# Anatomy of a Basic Surface: A Minibinder on the Ribonuclease P Protein Component

The target is the protein component of ribonuclease P from a member of the Parcubacteria group, possibly a single domain of it. In bacteria this small protein assists the catalytic RNA that trims precursor transfer RNAs.

Target sequence: MLPKQYRLTKDRDFKFIFRKGRNCFKGEFGIKFLKNNLDVSRFGFVVSNKIAKKANKRNLIKRRLREIIRKNLSNIEVGLDVMIMARLEIKKLNFFELKEKLERTLWQIRILN

The binder is a minibinder with two helices joined by a loop.

Starting binder sequence: EEEEFEEDDDEKQDRLMDLLEDFFGDKFDYYMEKNGGNPAGFEAFNKYMTKYFDEAVKAIKELLNQ

Predicted complex (target, then binder):
Amino acid sequence: MLPKQYRLTKDRDFKFIFRKGRNCFKGEFGIKFLKNNLDVSRFGFVVSNKIAKKANKRNLIKRRLREIIRKNLSNIEVGLDVMIMARLEIKKLNFFELKEKLERTLWQIRILN
Amino acid sequence: EEEEFEEDDDEKQDRLMDLLEDFFGDKFDYYMEKNGGNPAGFEAFNKYMTKYFDEAVKAIKELLNQ
């Protein structure tokens, strides 16, 4: 489970990311990120209805994405607010495949080291 | 306004963020599909959300207060 201090928990956090964030699109993910003034990075996850129609299934996918981030926290750049938007292509991935693709994407954009 | 919640309000805040993220996903899919994918779809989605963010939050907060 990703502790709450590493999650985007307020609507205004997303508002800043949409207004000022950098856009990056690599592979199966759209990513927006913005430097924050904190000692930690924080993450938000967007999973569409096309990936999972029911809200509880979308929340299951978000929990998997949060676990991947949790396992990588020690290697992630600090001081970033990051919004991760999963594309439809993730629908058929198992957890290991999802983990590899998210890690690769974050590495390519230099968020994961 | 009191945007911060106590323990029970953490559940309400989590619900707000879940619904807001679902809304983001719907618009992300819409603009990706409408614009033939990346990068135009992602750019269009970001423009939409920048313009209509406050309205979306307001609508979702109203739903949660019913």

Every structure and every outcome described here is computed; no binding has been measured in the laboratory.

## The site

The target offers a mixed surface. Its helix residues Asp11, Phe14, Lys15 and Phe18 lie beside strands carrying Phe25, Lys32, Val46 and Met85, and basic residues such as Lys4, Lys50, Arg58 and Lys62 surround the greasy patches. In the starting model, the binder's Phe24, Phe42, Phe45 and Phe53 cover much of the hydrophobic surface, while its Glu21, Asp22, Glu33 and Asp54 pair with target lysines and arginines. Each candidate below is compared with the best design so far.

## The polar edge and the aromatic centre

The first candidate combines p.Asp14Glu and p.Asp29Ser, both in helix 1, with p.Asn46Gln in helix 2. The verdict on the three mutations together is strongly reduced predicted binding, and the starting design stays the reference. Before the change, the binder's Asp14 is only marginally near target Lys4, Asp29 hydrogen-bonds to target Ser48 and lies against Lys50, and Asn46 rests on target Lys32. The model of the variant does not settle on a reliable arrangement, so its new contacts cannot be read. Serine removes a negative charge beside Lys50, which may hurt, but the blame cannot be divided among the three.

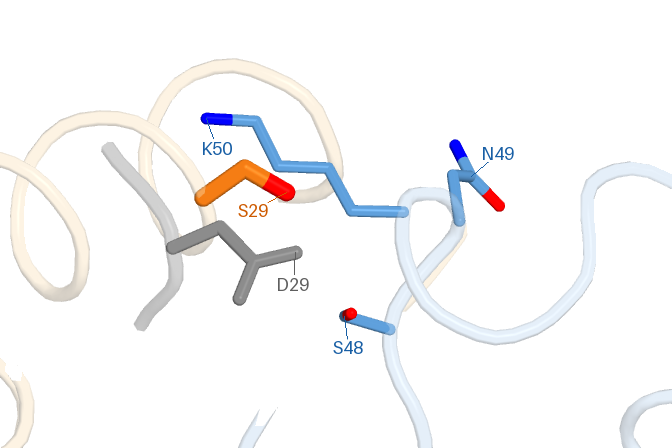
Binder mutation p.Asp29Ser laid onto the earlier pose, with the old side chain gray, the new one orange and target residues Ser48, Asn49 and Lys50 blue. In every panel, a dashed line is a polar contact in that particular model; only those that persist from model to model count as bonds in the text.

The next candidate carries p.Phe24Met, in the middle of helix 1. After this mutation, the predicted affinity for the target is plainly higher, and Met24 is carried forward. Phenylalanine and methionine touch the same target residues, Phe14, Phe18 and Val46. Elsewhere, the binder's Leu16 now packs against target Asp11, and Asp54 against target Lys15. Methionine's flexible, unbranched chain may settle more easily among these hydrophobic neighbours, though the near-identical contacts do not prove it.

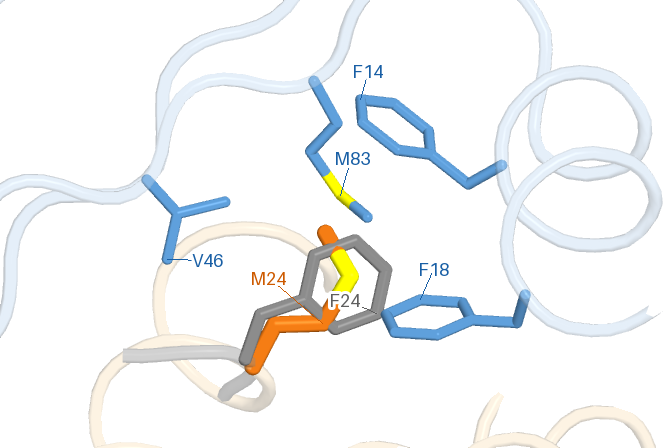
Binder mutation p.Phe24Met beside target residues Phe14, Phe18, Val46 and Met83.

Helix 2 is the setting for p.Asn46Ala. It is predicted binding to the target that is assessed, and the variant binds far less strongly than the best design so far, which is kept. Asn46 rests on target Lys32 beforehand; afterwards the model is too uncertain to show what alanine does. Alanine is smaller and lacks the polar amide, so some contact with the lysine is probably lost. That one modest contact hardly accounts for so large a drop.

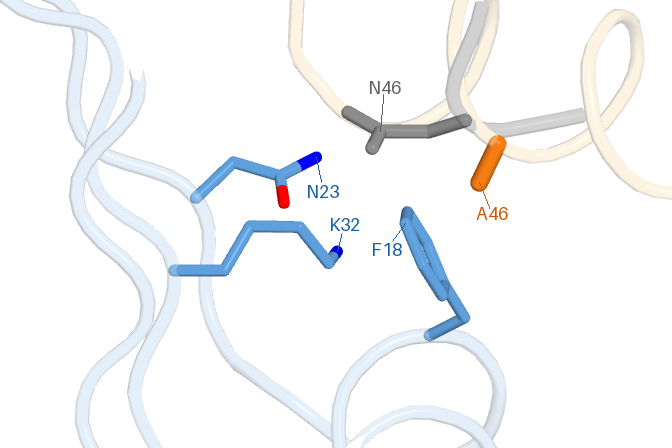
Binder mutation p.Asn46Ala laid onto the earlier pose, near target residues Phe18, Asn23 and Lys32.

One position earlier in helix 2 comes p.Phe45Tyr. As a result of this mutation, predicted affinity decreases plainly, and Phe45 stays. The phenylalanine packs against target Phe18 and Met85, whereas the tyrosine lies against target Asn23 and Phe25. Around it, the binder's Met24 loses its packing on target Phe14 and Val46, despite some new contacts elsewhere. Tyrosine's added hydroxyl is probably a poor match for the greasy surface that the phenylalanine covers.

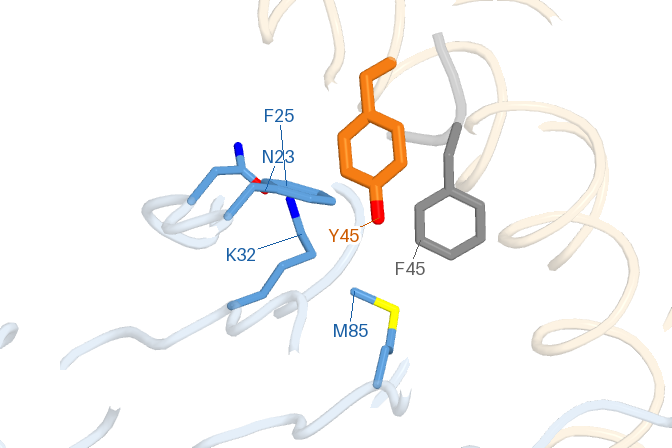
Binder mutation p.Phe45Tyr with target residues Asn23, Phe25, Lys32 and Met85.

## The charged flank near Lys50 and Lys62

Another candidate brings together p.Gly25Lys and p.Glu33Tyr in helix 1 and p.Glu43Leu in helix 2. Within the binding region of the binder, this combination strongly disfavors predicted binding to the target, and none of it is kept. Gly25 begins at the fringe of target Val46, Val47 and Ser48, Glu33 forms a salt bridge with target Lys50, and Glu43 has no lasting contact. None of the three replacements makes a lasting contact either. The binder's Gln13 and Asp22 also lose their bonds to target Thr9 and Arg58. Adding a positive charge and removing two negative ones probably suits a lysine-rich surface badly, but the shares of the three mutations remain unknown.

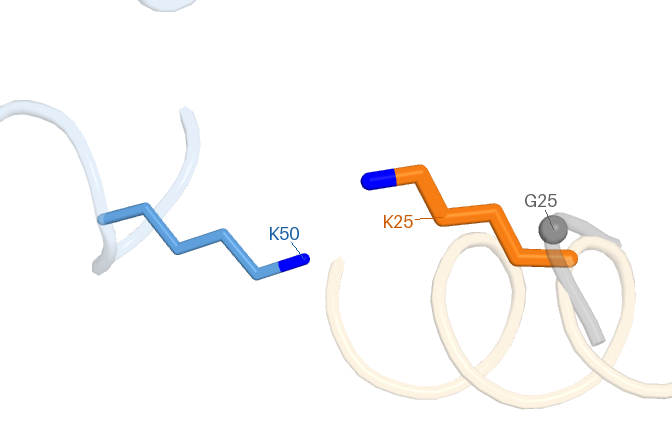
Binder mutation p.Gly25Lys near target residue Lys50.

Glu33 is changed again, this time alone, in p.Glu33Gln. The effect on predicted binding is neutral, and the glutamate remains in the reference. Its salt bridge with target Lys50 becomes a hydrogen bond from glutamine to the same lysine. A polar side chain of similar size therefore seems able to stand in for the charged one here.

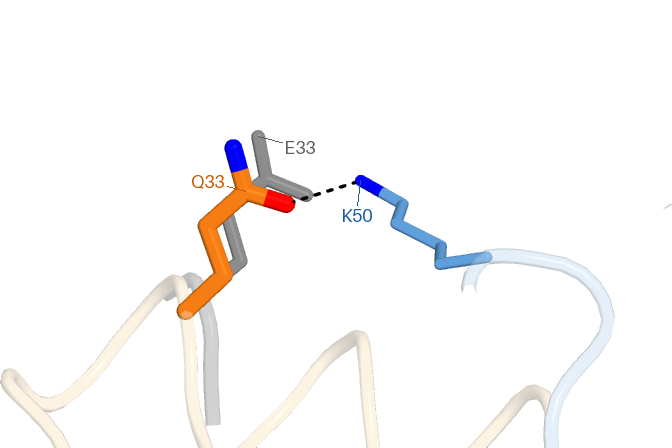
Binder mutation p.Glu33Gln facing target residue Lys50.

Earlier in the same helix lies the site of p.Glu21Leu. The verdict is unchanged predicted binding, and Glu21 is retained. The glutamate forms a salt bridge with target Lys62; the leucine gives that up and packs against target Phe14. The position borders both a positive charge and an aromatic ring, so one kind of contact may compensate for the other.

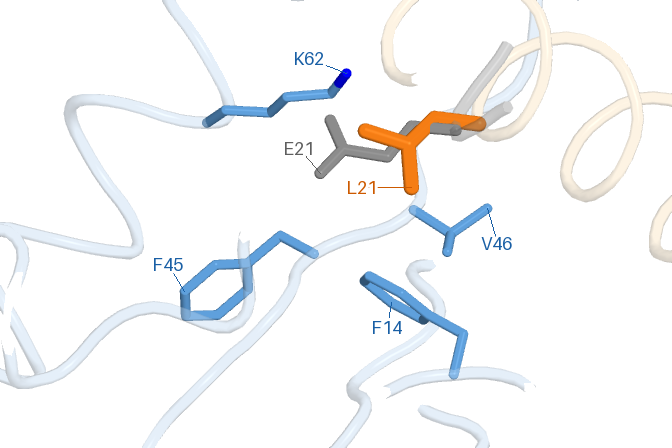
Binder mutation p.Glu21Leu with target residues Phe14, Phe45, Val46 and Lys62.

## The surface around Asp11 and Phe18

In the first half of helix 1, the candidate is p.Met17Ile. After this mutation, predicted affinity is plainly higher, and Ile17 joins Met24 in the best design so far. Both side chains pack against target Thr9, Lys10, Asp11 and Phe14. Isoleucine is branched and stiffer than methionine, which may let it hold this position with less loss of freedom. Since the direct contacts are the same, that remains a suggestion.

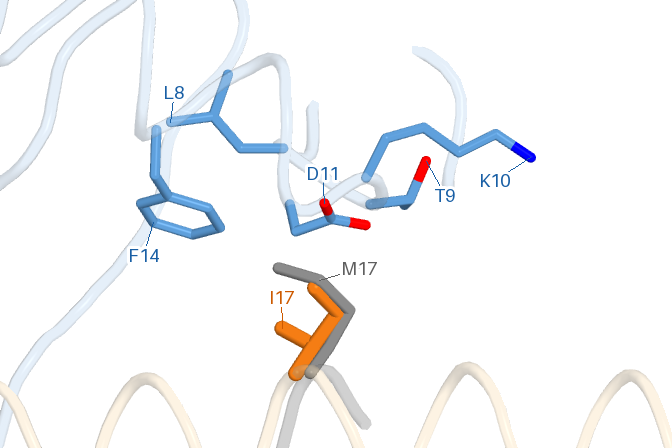
Binder mutation p.Met17Ile beside target residues Leu8, Thr9, Lys10, Asp11 and Phe14.

Opposite, in helix 2, is p.Thr50Gln. The comparison again concerns predicted binding to the target, and this variant binds far less strongly than the best design so far, so Thr50 stays. The threonine side chain hydrogen-bonds to the backbone of target Phe18 and lies against Arg19. Glutamine keeps only the contact with Arg19. The binder's Leu20 and Met24 also lose their packing on target Phe14. Glutamine is longer, and probably cannot reproduce the compact threonine's bond.

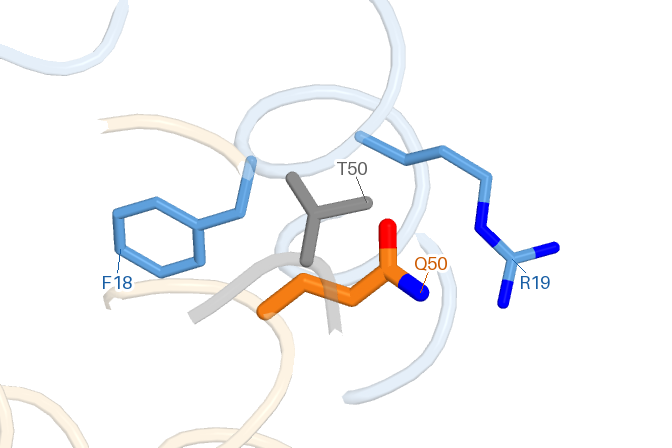
Binder mutation p.Thr50Gln at target residues Phe18 and Arg19.

The next candidate joins p.Ile17Asn in helix 1 to p.Phe53Gln and p.Lys61Asn in helix 2. As a result of the three together, predicted affinity decreases sharply, and all are dropped. Ile17 packs on four target residues, but Asn17 keeps only Thr9, whose backbone it also hydrogen-bonds. Phe53 lies against target Asp11, Phe14, Lys15 and Phe18; Gln53 still packs on the last three and hydrogen-bonds to the backbone of Asp11. Lys61 goes from a marginal contact with Asp11 to none. Polar amides probably replace hydrophobic surface poorly here, though the candidate cannot show which change matters most.

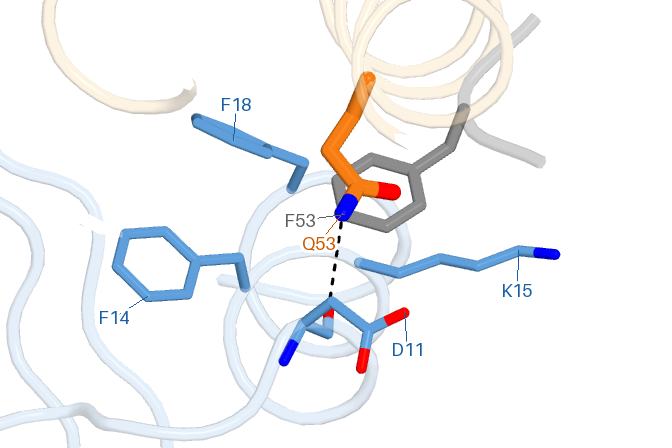
Binder mutation p.Phe53Gln over target residues Asp11, Phe14, Lys15 and Phe18.

## From Lys4 across to Phe25

This candidate combines p.Asp10Glu in helix 1 with p.Pro39Glu and p.Glu55Ala in helix 2. Within the binding region of the binder, the trio favors predicted binding to the target, a plain gain, and all three mutations are carried forward. Asp10 has no lasting contact, while the longer Glu10 forms a salt bridge with target Lys4. Position 39 packs against target Phe25 before and after, and position 55 touches nothing steadily in either form. Elsewhere, the binder's Met32 gains packing on Phe25, and the backbone of Gly37 hydrogen-bonds to target Arg87. The new charge pair is a plausible contributor, but the gain belongs to the trio.

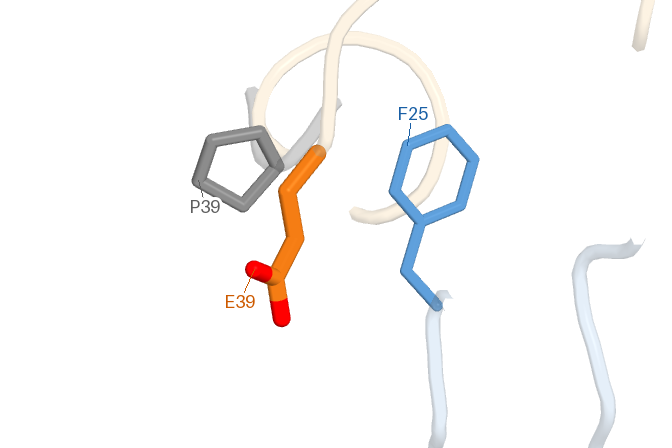
Binder mutation p.Pro39Glu against target residue Phe25.

The loop between the helices holds p.Asn38Ser. The effect on predicted binding is neutral, and Asn38 stays. Both side chains make only a marginal contact with target Phe25. With so little touching the target, the change from one small polar residue to another probably has little to disturb.

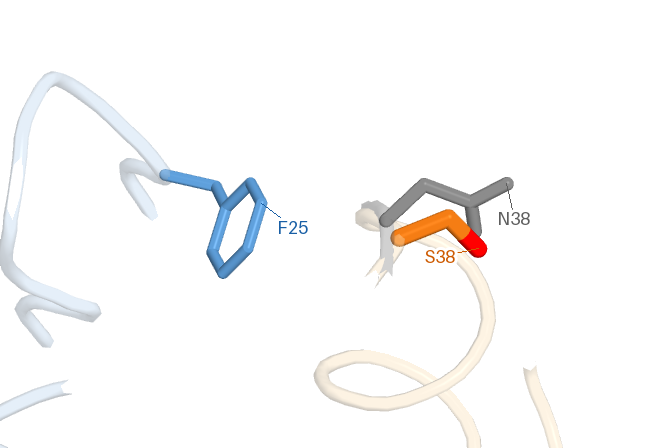
Binder mutation p.Asn38Ser near target residue Phe25.

## Helix 1 and the start of the chain

Position 21 returns in p.Glu21Asp. The verdict is plainly reduced predicted binding, and the glutamate is kept. Aspartate preserves the salt bridge with target Lys62, so the loss of that bond is not the explanation. Nearby, however, the binder's Leu20 loses its packing on target Phe14, and Met24 its packing on target Met83. Aspartate is shorter, and holding the lysine may shift the neighbouring contacts.

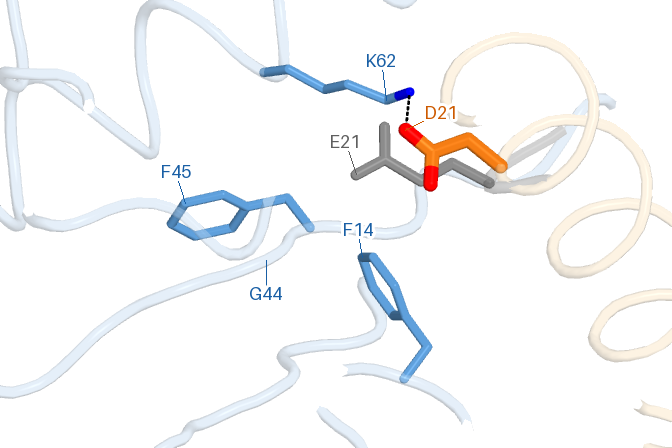
Binder mutation p.Glu21Asp with target residues Phe14, Gly44, Phe45 and Lys62.

The adjacent residue changes in p.Leu20Tyr. After this mutation, predicted affinity is plainly lower, and Leu20 remains. Both side chains pack against target Asp11 and Phe14, but the binder's Leu16 and Ile17 lose their packing on Asp11. A new salt bridge from the binder's Lys61 to Asp11 does not rescue the ranking. The bulkier tyrosine probably crowds its neighbours.

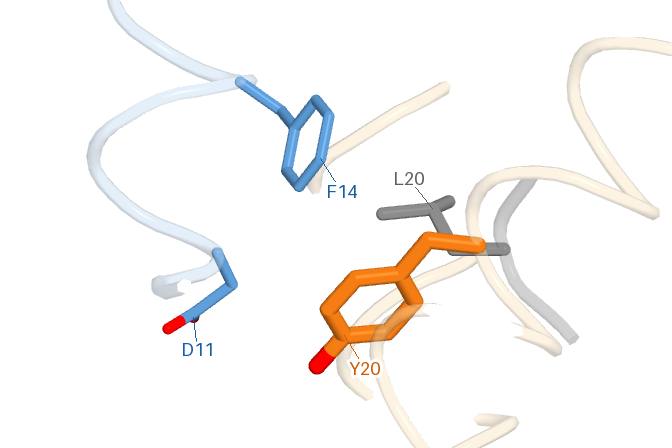
Binder mutation p.Leu20Tyr beside target residues Asp11 and Phe14.

Far from this contact, in the loose start of the chain, is p.Glu2Asn. In the assessment of predicted binding to the target, the variant binds as strongly as the best design so far, and Glu2 is left in place. Neither side chain has a lasting contact with the target, which fits the lack of effect.

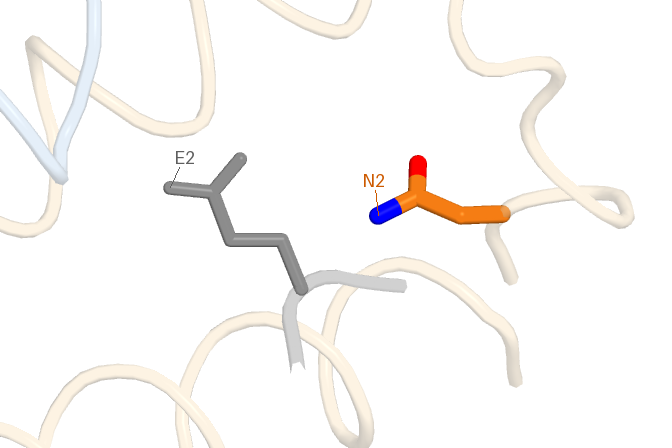
Binder mutation p.Glu2Asn, with no target residue close enough to be drawn.

Position 20 is changed once more, in p.Leu20Glu. As a result, predicted affinity decreases sharply, and Leu20 stays. Leucine's packing on target Asp11 and Phe14 disappears, and the glutamate places a negative charge close to the negative Asp11. Like charges repel, which probably adds to the cost of the lost hydrophobic contact.

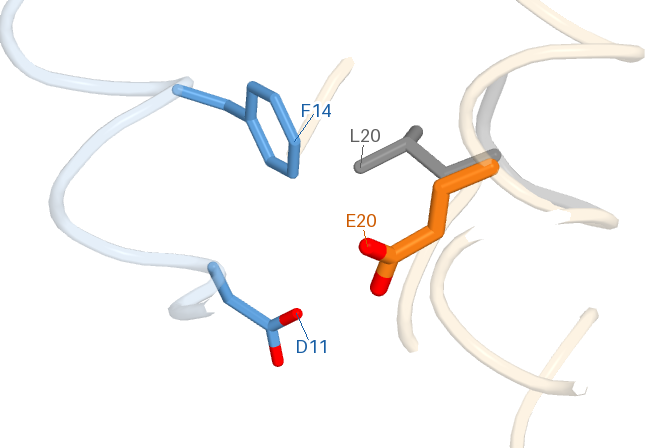
Binder mutation p.Leu20Glu beside target residues Asp11 and Phe14.

## The assembled interface

The overall best design carries p.Phe24Met, p.Met17Ile, p.Asp10Glu, p.Pro39Glu and p.Glu55Ala. Its predicted binding ranks far above that of the start, and its modelled interface is well defined.

Final binder sequence: EEEEFEEDDEEKQDRLIDLLEDFMGDKFDYYMEKNGGNEAGFEAFNKYMTKYFDAAVKAIKELLNQ

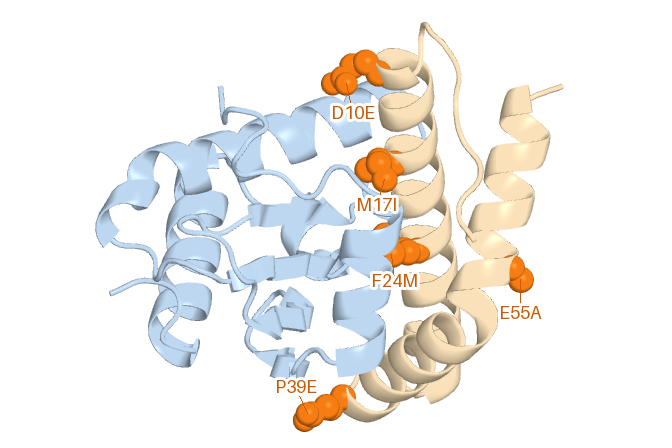
The whole final complex, with the target pale blue, the binder pale orange and the side chains that differ from the start shown as orange spheres.

## What this target wants from a binder

The predictions favor a hydrophobic spine framed by acidic residues. Along helix 1, positions 17, 20 and 24 face the target's Asp11, Phe14 and Phe18 region, where isoleucine, leucine and methionine respectively rank best among the residues tried. At position 20, extra bulk is unfavorable and a negative charge near Asp11 is worse. In helix 2, position 45 favors phenylalanine over tyrosine. Phe53 covers a broad hydrophobic area, although its replacement was tested only alongside others.

Polar positions differ in how exacting they are. Thr50, with its bond to the backbone of target Phe18, is best left alone, and Asn46 also appears sensitive, for reasons the contacts leave unclear. Position 33 accepts glutamate or glutamine opposite Lys50. Position 21 accepts glutamate or leucine but not, at equal strength, aspartate. A glutamate at position 10 can reach Lys4, though its benefit is not separated from that of its companions.

Acidic side chains generally suit the rim of lysines and arginines, provided they stay clear of Asp11. Positions with little or no contact, such as 2 and 38, offer little to gain from the changes tried. What the predictions advise against is putting polar or charged groups into the hydrophobic spine, and assuming that a side chain which keeps its own contact leaves its neighbours undisturbed.